Working through binder mutations against a putative acetyltransferase

The target is a putative acetyltransferase from Paraburkholderia.

Target sequence: MSIRPLHPDDAAQLHALRSCPGVMRQNPMRPYPTLQQTQGWLAKLAAPSMAIAALVGDTLVGAADLHPGALRRAHSGWLGISVHDDWQGKGVGTRLMAELIDAADNWYGLRRLELNVFADNHRAIALYHKFGFSHEATLRGAVLRDGMLIDSVFMGRLRAPMGHLQAEIEAAV

Starting binder: MKYLDLGVFYDPDKTPEEKKEIAKEYGRQLDNGEYDIEFSGKLTKASLRQMLADVAEEFEYEIRNR

Here is the predicted structure of the unmutated complex.
């Protein structure tokens, strides 16, 4: 498995990834995403935002993105992560998170990371807990999916002054 | 049903004008009690409300300086 920047030429495979039934169920996007939507997303992605692809051979098996805030939120970042349905539970999410966390902490100098996740996405929530995210809010009945109202969870990862928290995490491993 | 999706502010396909208006609308809906939210001790309704105001100001700044 290799990691590289996500490129506009990845649009077809990223569209296929986003169209996986399991991926769609865990995303607030409307059903029936289009290739054109993915092409537009890739064409408009710009610094300071970044996106990475996980590949096995020539196959896109996962993607992740990081979006720093601005002004009074410049210390924060928003992240998103998706893994192809056929590659769930095979360490793809862990590898993508490790790369994003390294970028956020050691190259962007971010102090806070944020994300949404559906409350029944237990695999993703377990992954986020492993990387130091904690629950901050539950929006009850926030999203309609398959005729049912489901909850959305807001999770955050806040770093203490830079060296202290990281050393404590590493010492506990 | 109204959905508070903070990821929308990082969608490159949305204009700064759209993002600003979404942040303002989320703020109004939060103020009006239109969301059913269970907060942890680290995030509060007040701090979420301030975050939405900051997001709206961020996109207003971007609009003014493009």

All structures and changes in binding described here are computed predictions, not measurements.

1. Problem: Binder L4 rests on target L139, and binder P12 on target W41, K44 and L45. What do the loop mutations L4I and P12Y do? Solution: The variant is predicted to bind worse. Y12 adds hydrogen bonds to target K44, S49 and H67, but binder D13 loses its salt bridge to target K44 and binder M1 leaves target L149, which may outweigh the gains.

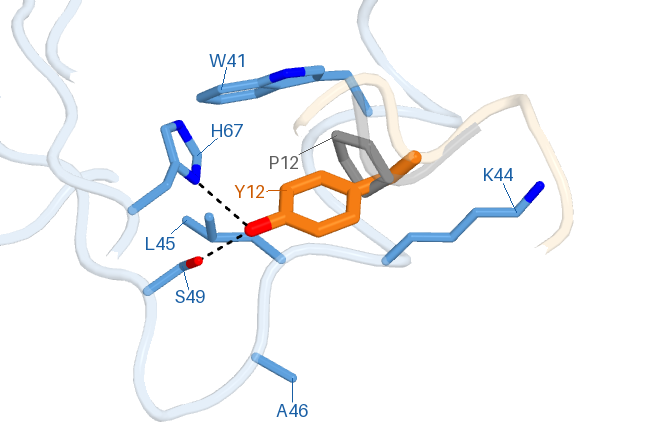
P12Y near target W41 and H67, with the old side chain gray, the new orange and target residues blue. Here and below, any dashes link polar atoms that lie close in one sampled model; some don't hold up in repeat predictions, and the text doesn't count them.

2. Problem: Binder D5 grazes target P28 and N116, while binder E38 and E58 form salt bridges with target R140 and R73, respectively. How do D5S, E38K and E58R fare? Solution: Much weaker binding is predicted, with no reliable placement. Positive charges facing the target's arginines probably repel them.

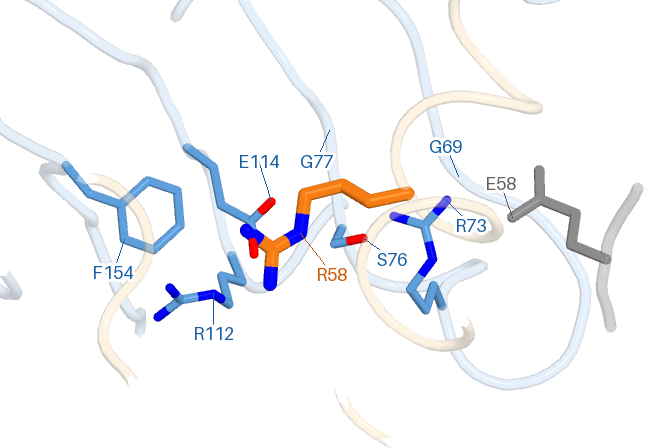
E58R near target R73, overlaid on the parent's pose.

3. Problem: Binder P12 touches target W41, K44 and L45, and binder L43 meets target E136 and F154. What follows from P12L and L43F? Solution: This design is predicted to bind far worse and has no dependable pose. Larger side chains may crowd these loops, though neither mutation is tested alone.

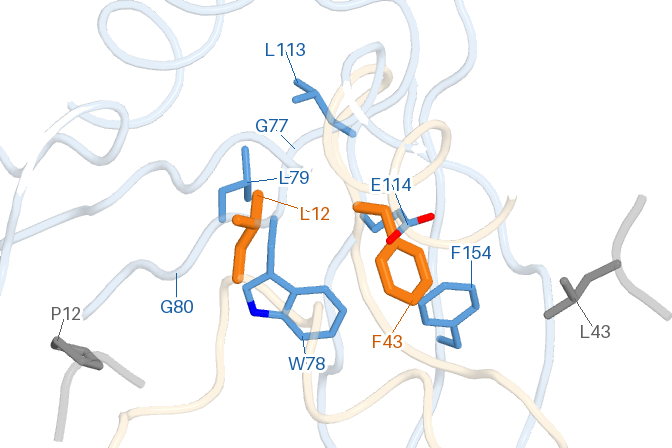
P12L and L43F with target W78 and F154, overlaid on the parent's pose.

4. Problem: Binder L6 lies against target W78 and F154, binder P12 against the target's W41 patch, and binder I37 against target L139. What about L6S, P12Q and I37Y? Solution: Predicted binding is far weaker, and the complex is uncertain. More polar side chains plausibly suit these hydrophobic surfaces poorly.

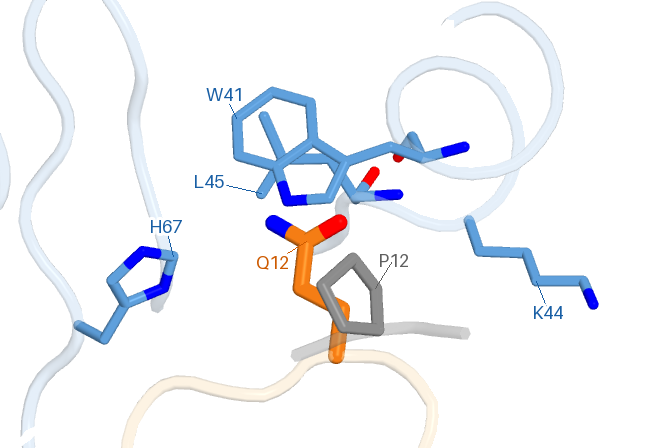
P12Q near target W41 and L45, overlaid on the parent's pose.

5. Problem: Binder D36 holds target R140 through backbone hydrogen bonding and a salt bridge, and binder M51 covers target F154. How do D36Q and M51S compare? Solution: The variant is predicted to bind much worse, without a clear pose. Removing a charge and a hydrophobic side chain could undermine both sites.

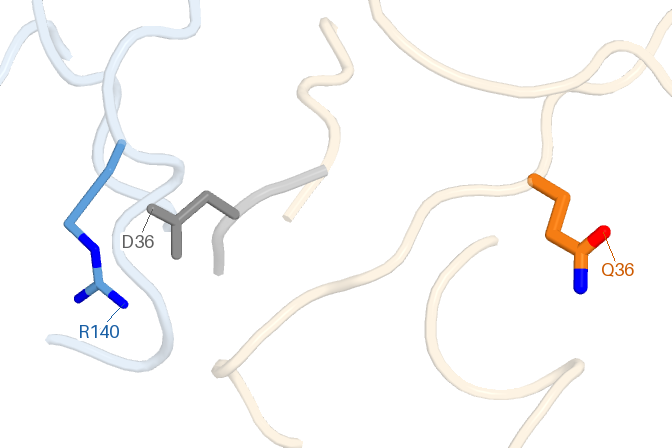
D36Q beside target R140, overlaid on the parent's pose.

6. Problem: Binder D36 and E38 pair with target R140, and binder E58 with target R73. What happens with D36E, E38Q and E58D? Solution: Binding is predicted to be far weaker, and no trustworthy arrangement emerges. The salt bridges may depend on reach as well as charge.

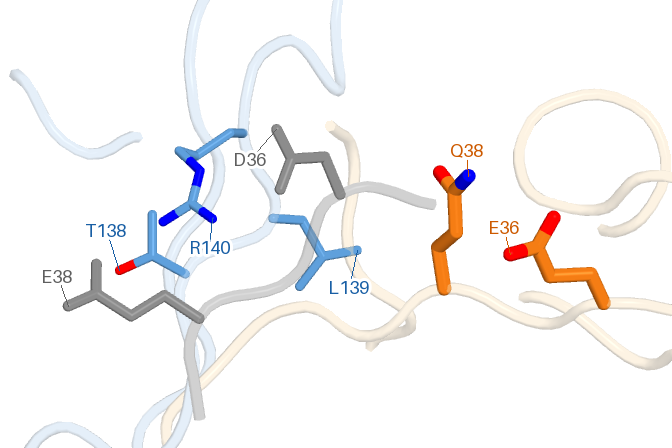
D36E and E38Q near target T138 and R140, overlaid on the parent's pose.

7. Problem: The binder's strand residue I37 contacts target L139, and its helical E58 contacts target A70 and R73. What do I37Y and E58N bring? Solution: The design cannot be placed reliably and is predicted to bind far worse. A bulky ring on the strand or a short, neutral amide facing arginine could be responsible.

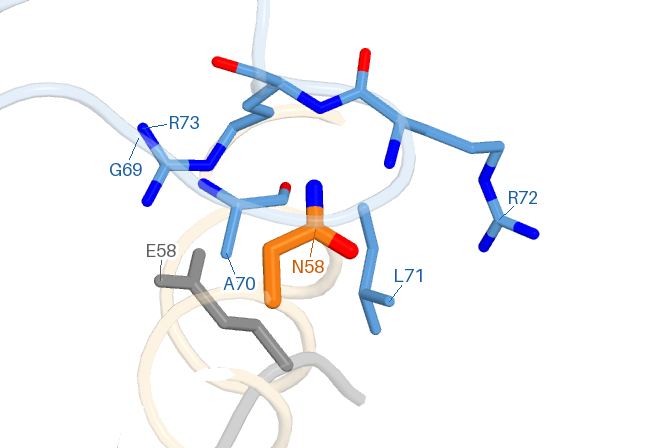
E58N near target A70 and R73, overlaid on the parent's pose.

8. Problem: Binder D36 pairs with target R140, while binder D54 pairs with target R72 and leans on R73. How does a round of D36Q and D54E go? Solution: Predicted binding is much worse, with the pose unresolved. Sharing D36Q with round 5 casts suspicion on the lost charge, without isolating it.

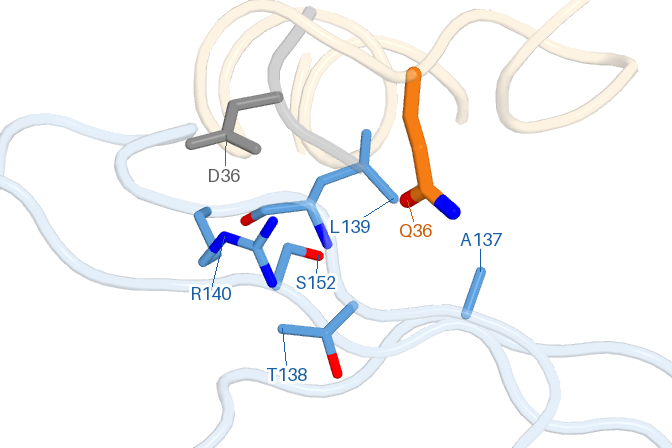
D36Q near target L139 and R140, overlaid on the parent's pose.

9. Problem: Binder D13, in a loop, forms a salt bridge with target K44, and binder V55, in the third helix, touches target R73. What do D13E and V55I do? Solution: The variant is predicted to bind more tightly and becomes the parent sequence. I55 still touches target R73. E13 keeps the bridge, settles against target G40 and W41, and hydrogen bonds to the W41 backbone, so its extra reach is a plausible explanation.

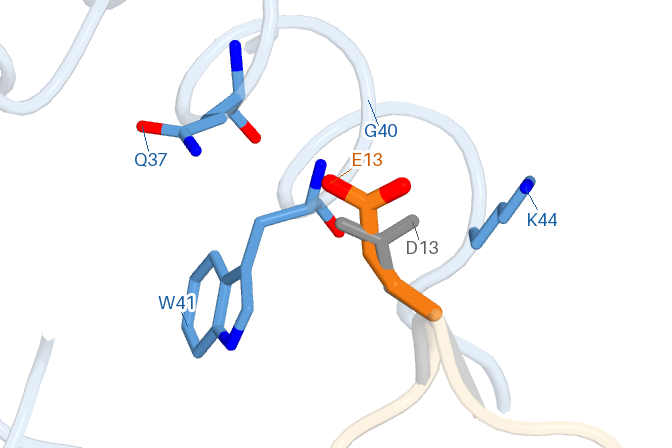
D13E beside target G40, W41 and K44.

10. Problem: Binder E13 has the contacts just described, and binder E38 joins the backbone of target T138 and the charge of target R140. What follows from E13D and E38V? Solution: Far weaker binding is predicted, with no credible pose. Besides the shortening at binder position 13, valine cannot pair with arginine, which probably matters.

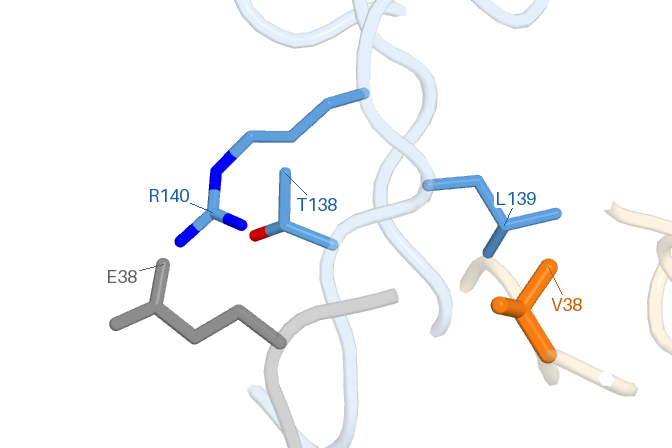
E38V near target T138 and R140, overlaid on the parent's pose.

11. Problem: Binder Y3 touches target P28, A142, V143 and S152, binder P12 the target's W41 patch, and binder E58 target A70, L71 and R73. What about Y3F, P12L and E58Q? Solution: Predicted binding is about the same, and the parent sequence stays. L12 reaches target H67 and Q58 hydrogen bonds to the backbone of target A70. These gains may offset lost salt bridges to target R73 and K44 and lost hydrogen bonding to target S152.

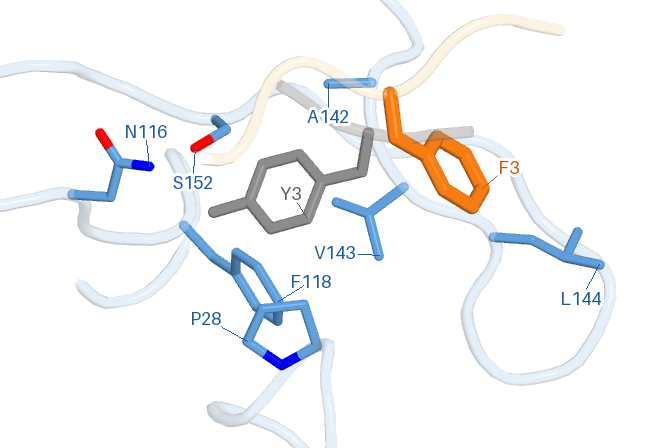
Y3F among target P28, A142, V143 and S152.

12. Problem: Binder P12 and E13 both lie against target W41 and K44. How do P12L and E13D fare? Solution: The design is predicted to bind more weakly. L12 keeps proline's partners, while D13 retains only the salt bridge, and binder L6 loses its backbone hydrogen bond to target N116. This supports, without proving, the value of glutamate's reach.

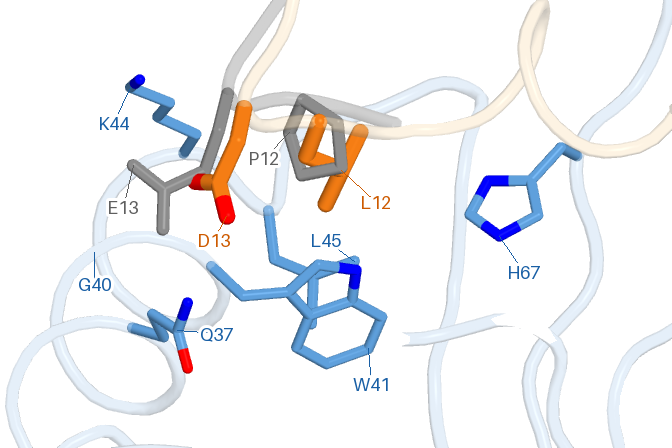
P12L and E13D beside target W41, K44 and L45.

13. Problem: Binder Y3 hydrogen bonds to target S152 and rests on P28, A142 and V143, whereas binder Q29, in the second helix, has no lasting target contact. What do Y3G and Q29A bring? Solution: Tighter binding is predicted, and both mutations enter the parent sequence. G3 only brushes target A142, and A29 stays off the interface, so the contacts do not explain the gain.

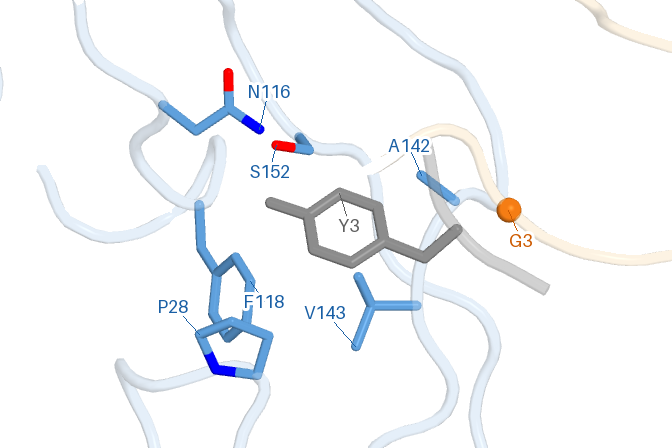
Y3G near target P28, A142 and S152.

14. Problem: Binder P12 sits on target W41, K44 and L45, and binder I55 on target R73. What happens with P12E and I55Y? Solution: This variant is predicted to bind far worse. Y55 hydrogen bonds to target R73, but E12 leaves target L45, binder E13 stops packing against target W41, and binder E57 loses its bridge to target R72. The added charge or bulk may unsettle neighboring contacts.

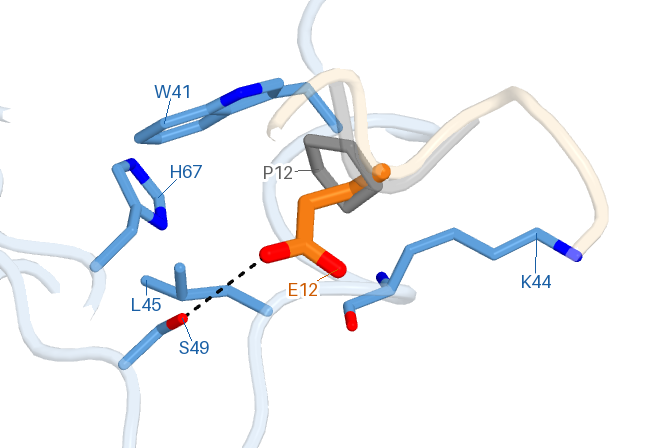
P12E beside target W41, K44 and L45.

15. Problem: Binder D5 grazes target P28 and N116, while binder F9 and G41 make no persistent target contact. How do D5N, F9L and G41E compare? Solution: The result is predicted to bind better and becomes the parent sequence. The mutated residues gain no contacts, but binder K42 now meets target S134, binder E58 hydrogen bonds to target A70, and binder F39 leaves target A137. The benefit may be indirect.

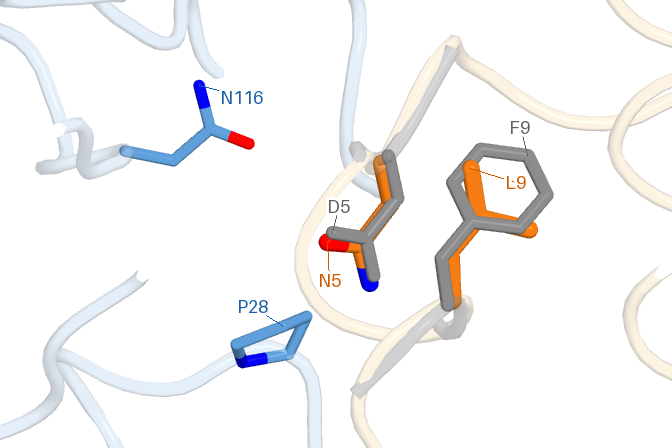
D5N and F9L with target P28 and N116.

16. Problem: Binder Y10 lies on target H67 and W78 and hydrogen bonds to R73. Binder I37 now only skims target A137 and T138, and binder I55 touches target R73. What do Y10L, I37H and I55E do? Solution: Much weaker binding is predicted, with no convincing placement. Losing tyrosine's ring and hydroxyl may contribute, as may another acid in an already acidic helix.

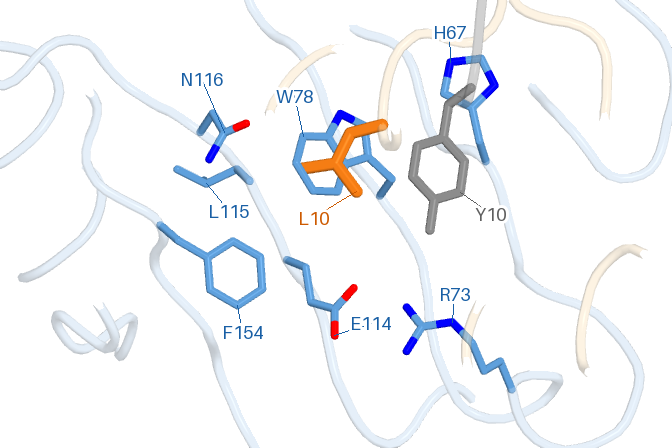
Y10L near target H67, R73 and W78, overlaid on the parent's pose.

17. Problem: Binder L43 contacts target E136 and F154, and binder D54 pairs with target R72. What follows from L43E and D54P? Solution: The design is predicted to bind far worse, and its position is uncertain. Glutamate probably repels target E136, while proline removes a charge and may distort the binder's helix.

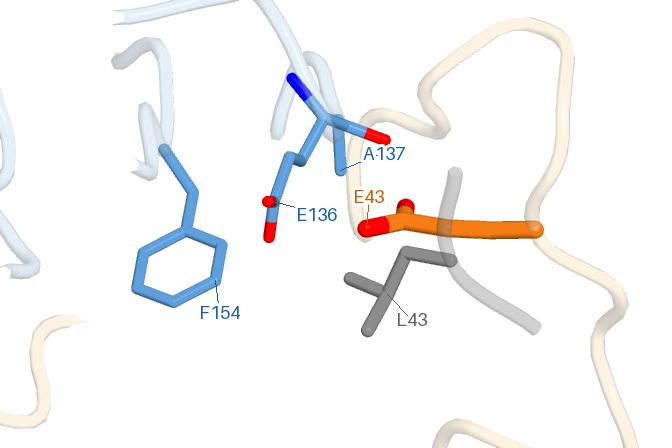
L43E near target E136 and F154, overlaid on the parent's pose.

18. Problem: Binder N5 lightly touches target P28 and N116, and binder Y10 engages target H67, W78 and R73. What about N5G and Y10K? Solution: Binding is predicted to be weaker. K10 still lies on target H67 and W78 but loses the hydrogen bond to target R73, whose positive charge probably suits lysine poorly. A more flexible loop at G5 could also contribute.

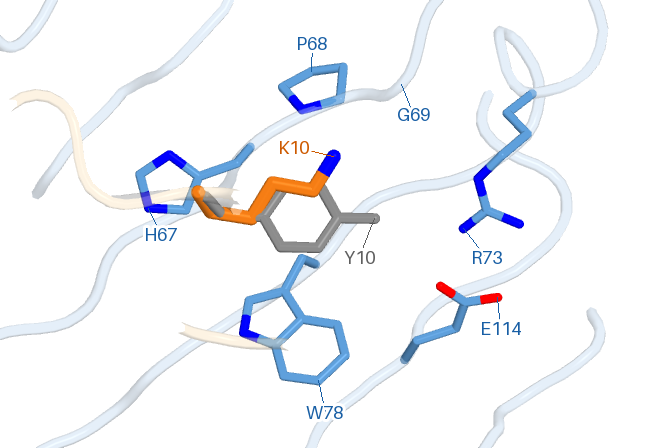
Y10K among target H67, R73 and W78.

The best design comes from round 15 and is predicted to bind far more tightly than the start. It carries Y3G, D5N, F9L, D13E, Q29A, G41E and V55I.

Final binder: MKGLNLGVLYDPEKTPEEKKEIAKEYGRALDNGEYDIEFSEKLTKASLRQMLADIAEEFEYEIRNR

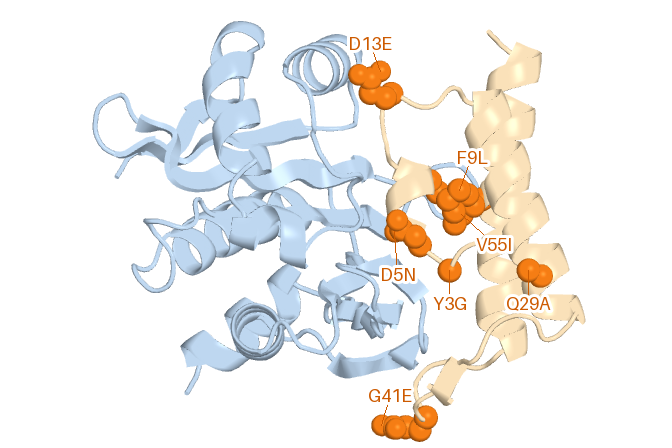
The final complex, with the target pale blue, the binder pale orange and side chains that differ from the start as orange spheres.

The predictions favor acidic side chains facing the target's positive charges: binder D54, E57 and E58 at target R72 and R73, and binder D36 and E38 at target R140. Glutamine at binder position 58 is tolerated in one combination. At binder position 13, glutamate appears preferable to aspartate, reaching target G40 and W41 as well as K44. Backbone hydrogen bonds from binder D36, E38 and S40 run along target R140, T138 and E136.

They also favor hydrophobic cover for the target's aromatic residues: binder L6, L43 and M51 around target F154, binder Y10 on target H67 and W78 with a hydrogen bond to R73, and binder P12 on target W41. Binder I55 supplies compact packing against target R73, while binder position 3 needs no large side chain.

Since every round combines mutations, single effects remain inferences. The predictions argue against removing the acids facing target R140, placing positive charges beside target R73, making hydrophobic contacts polar, and putting proline in the binder's third helix.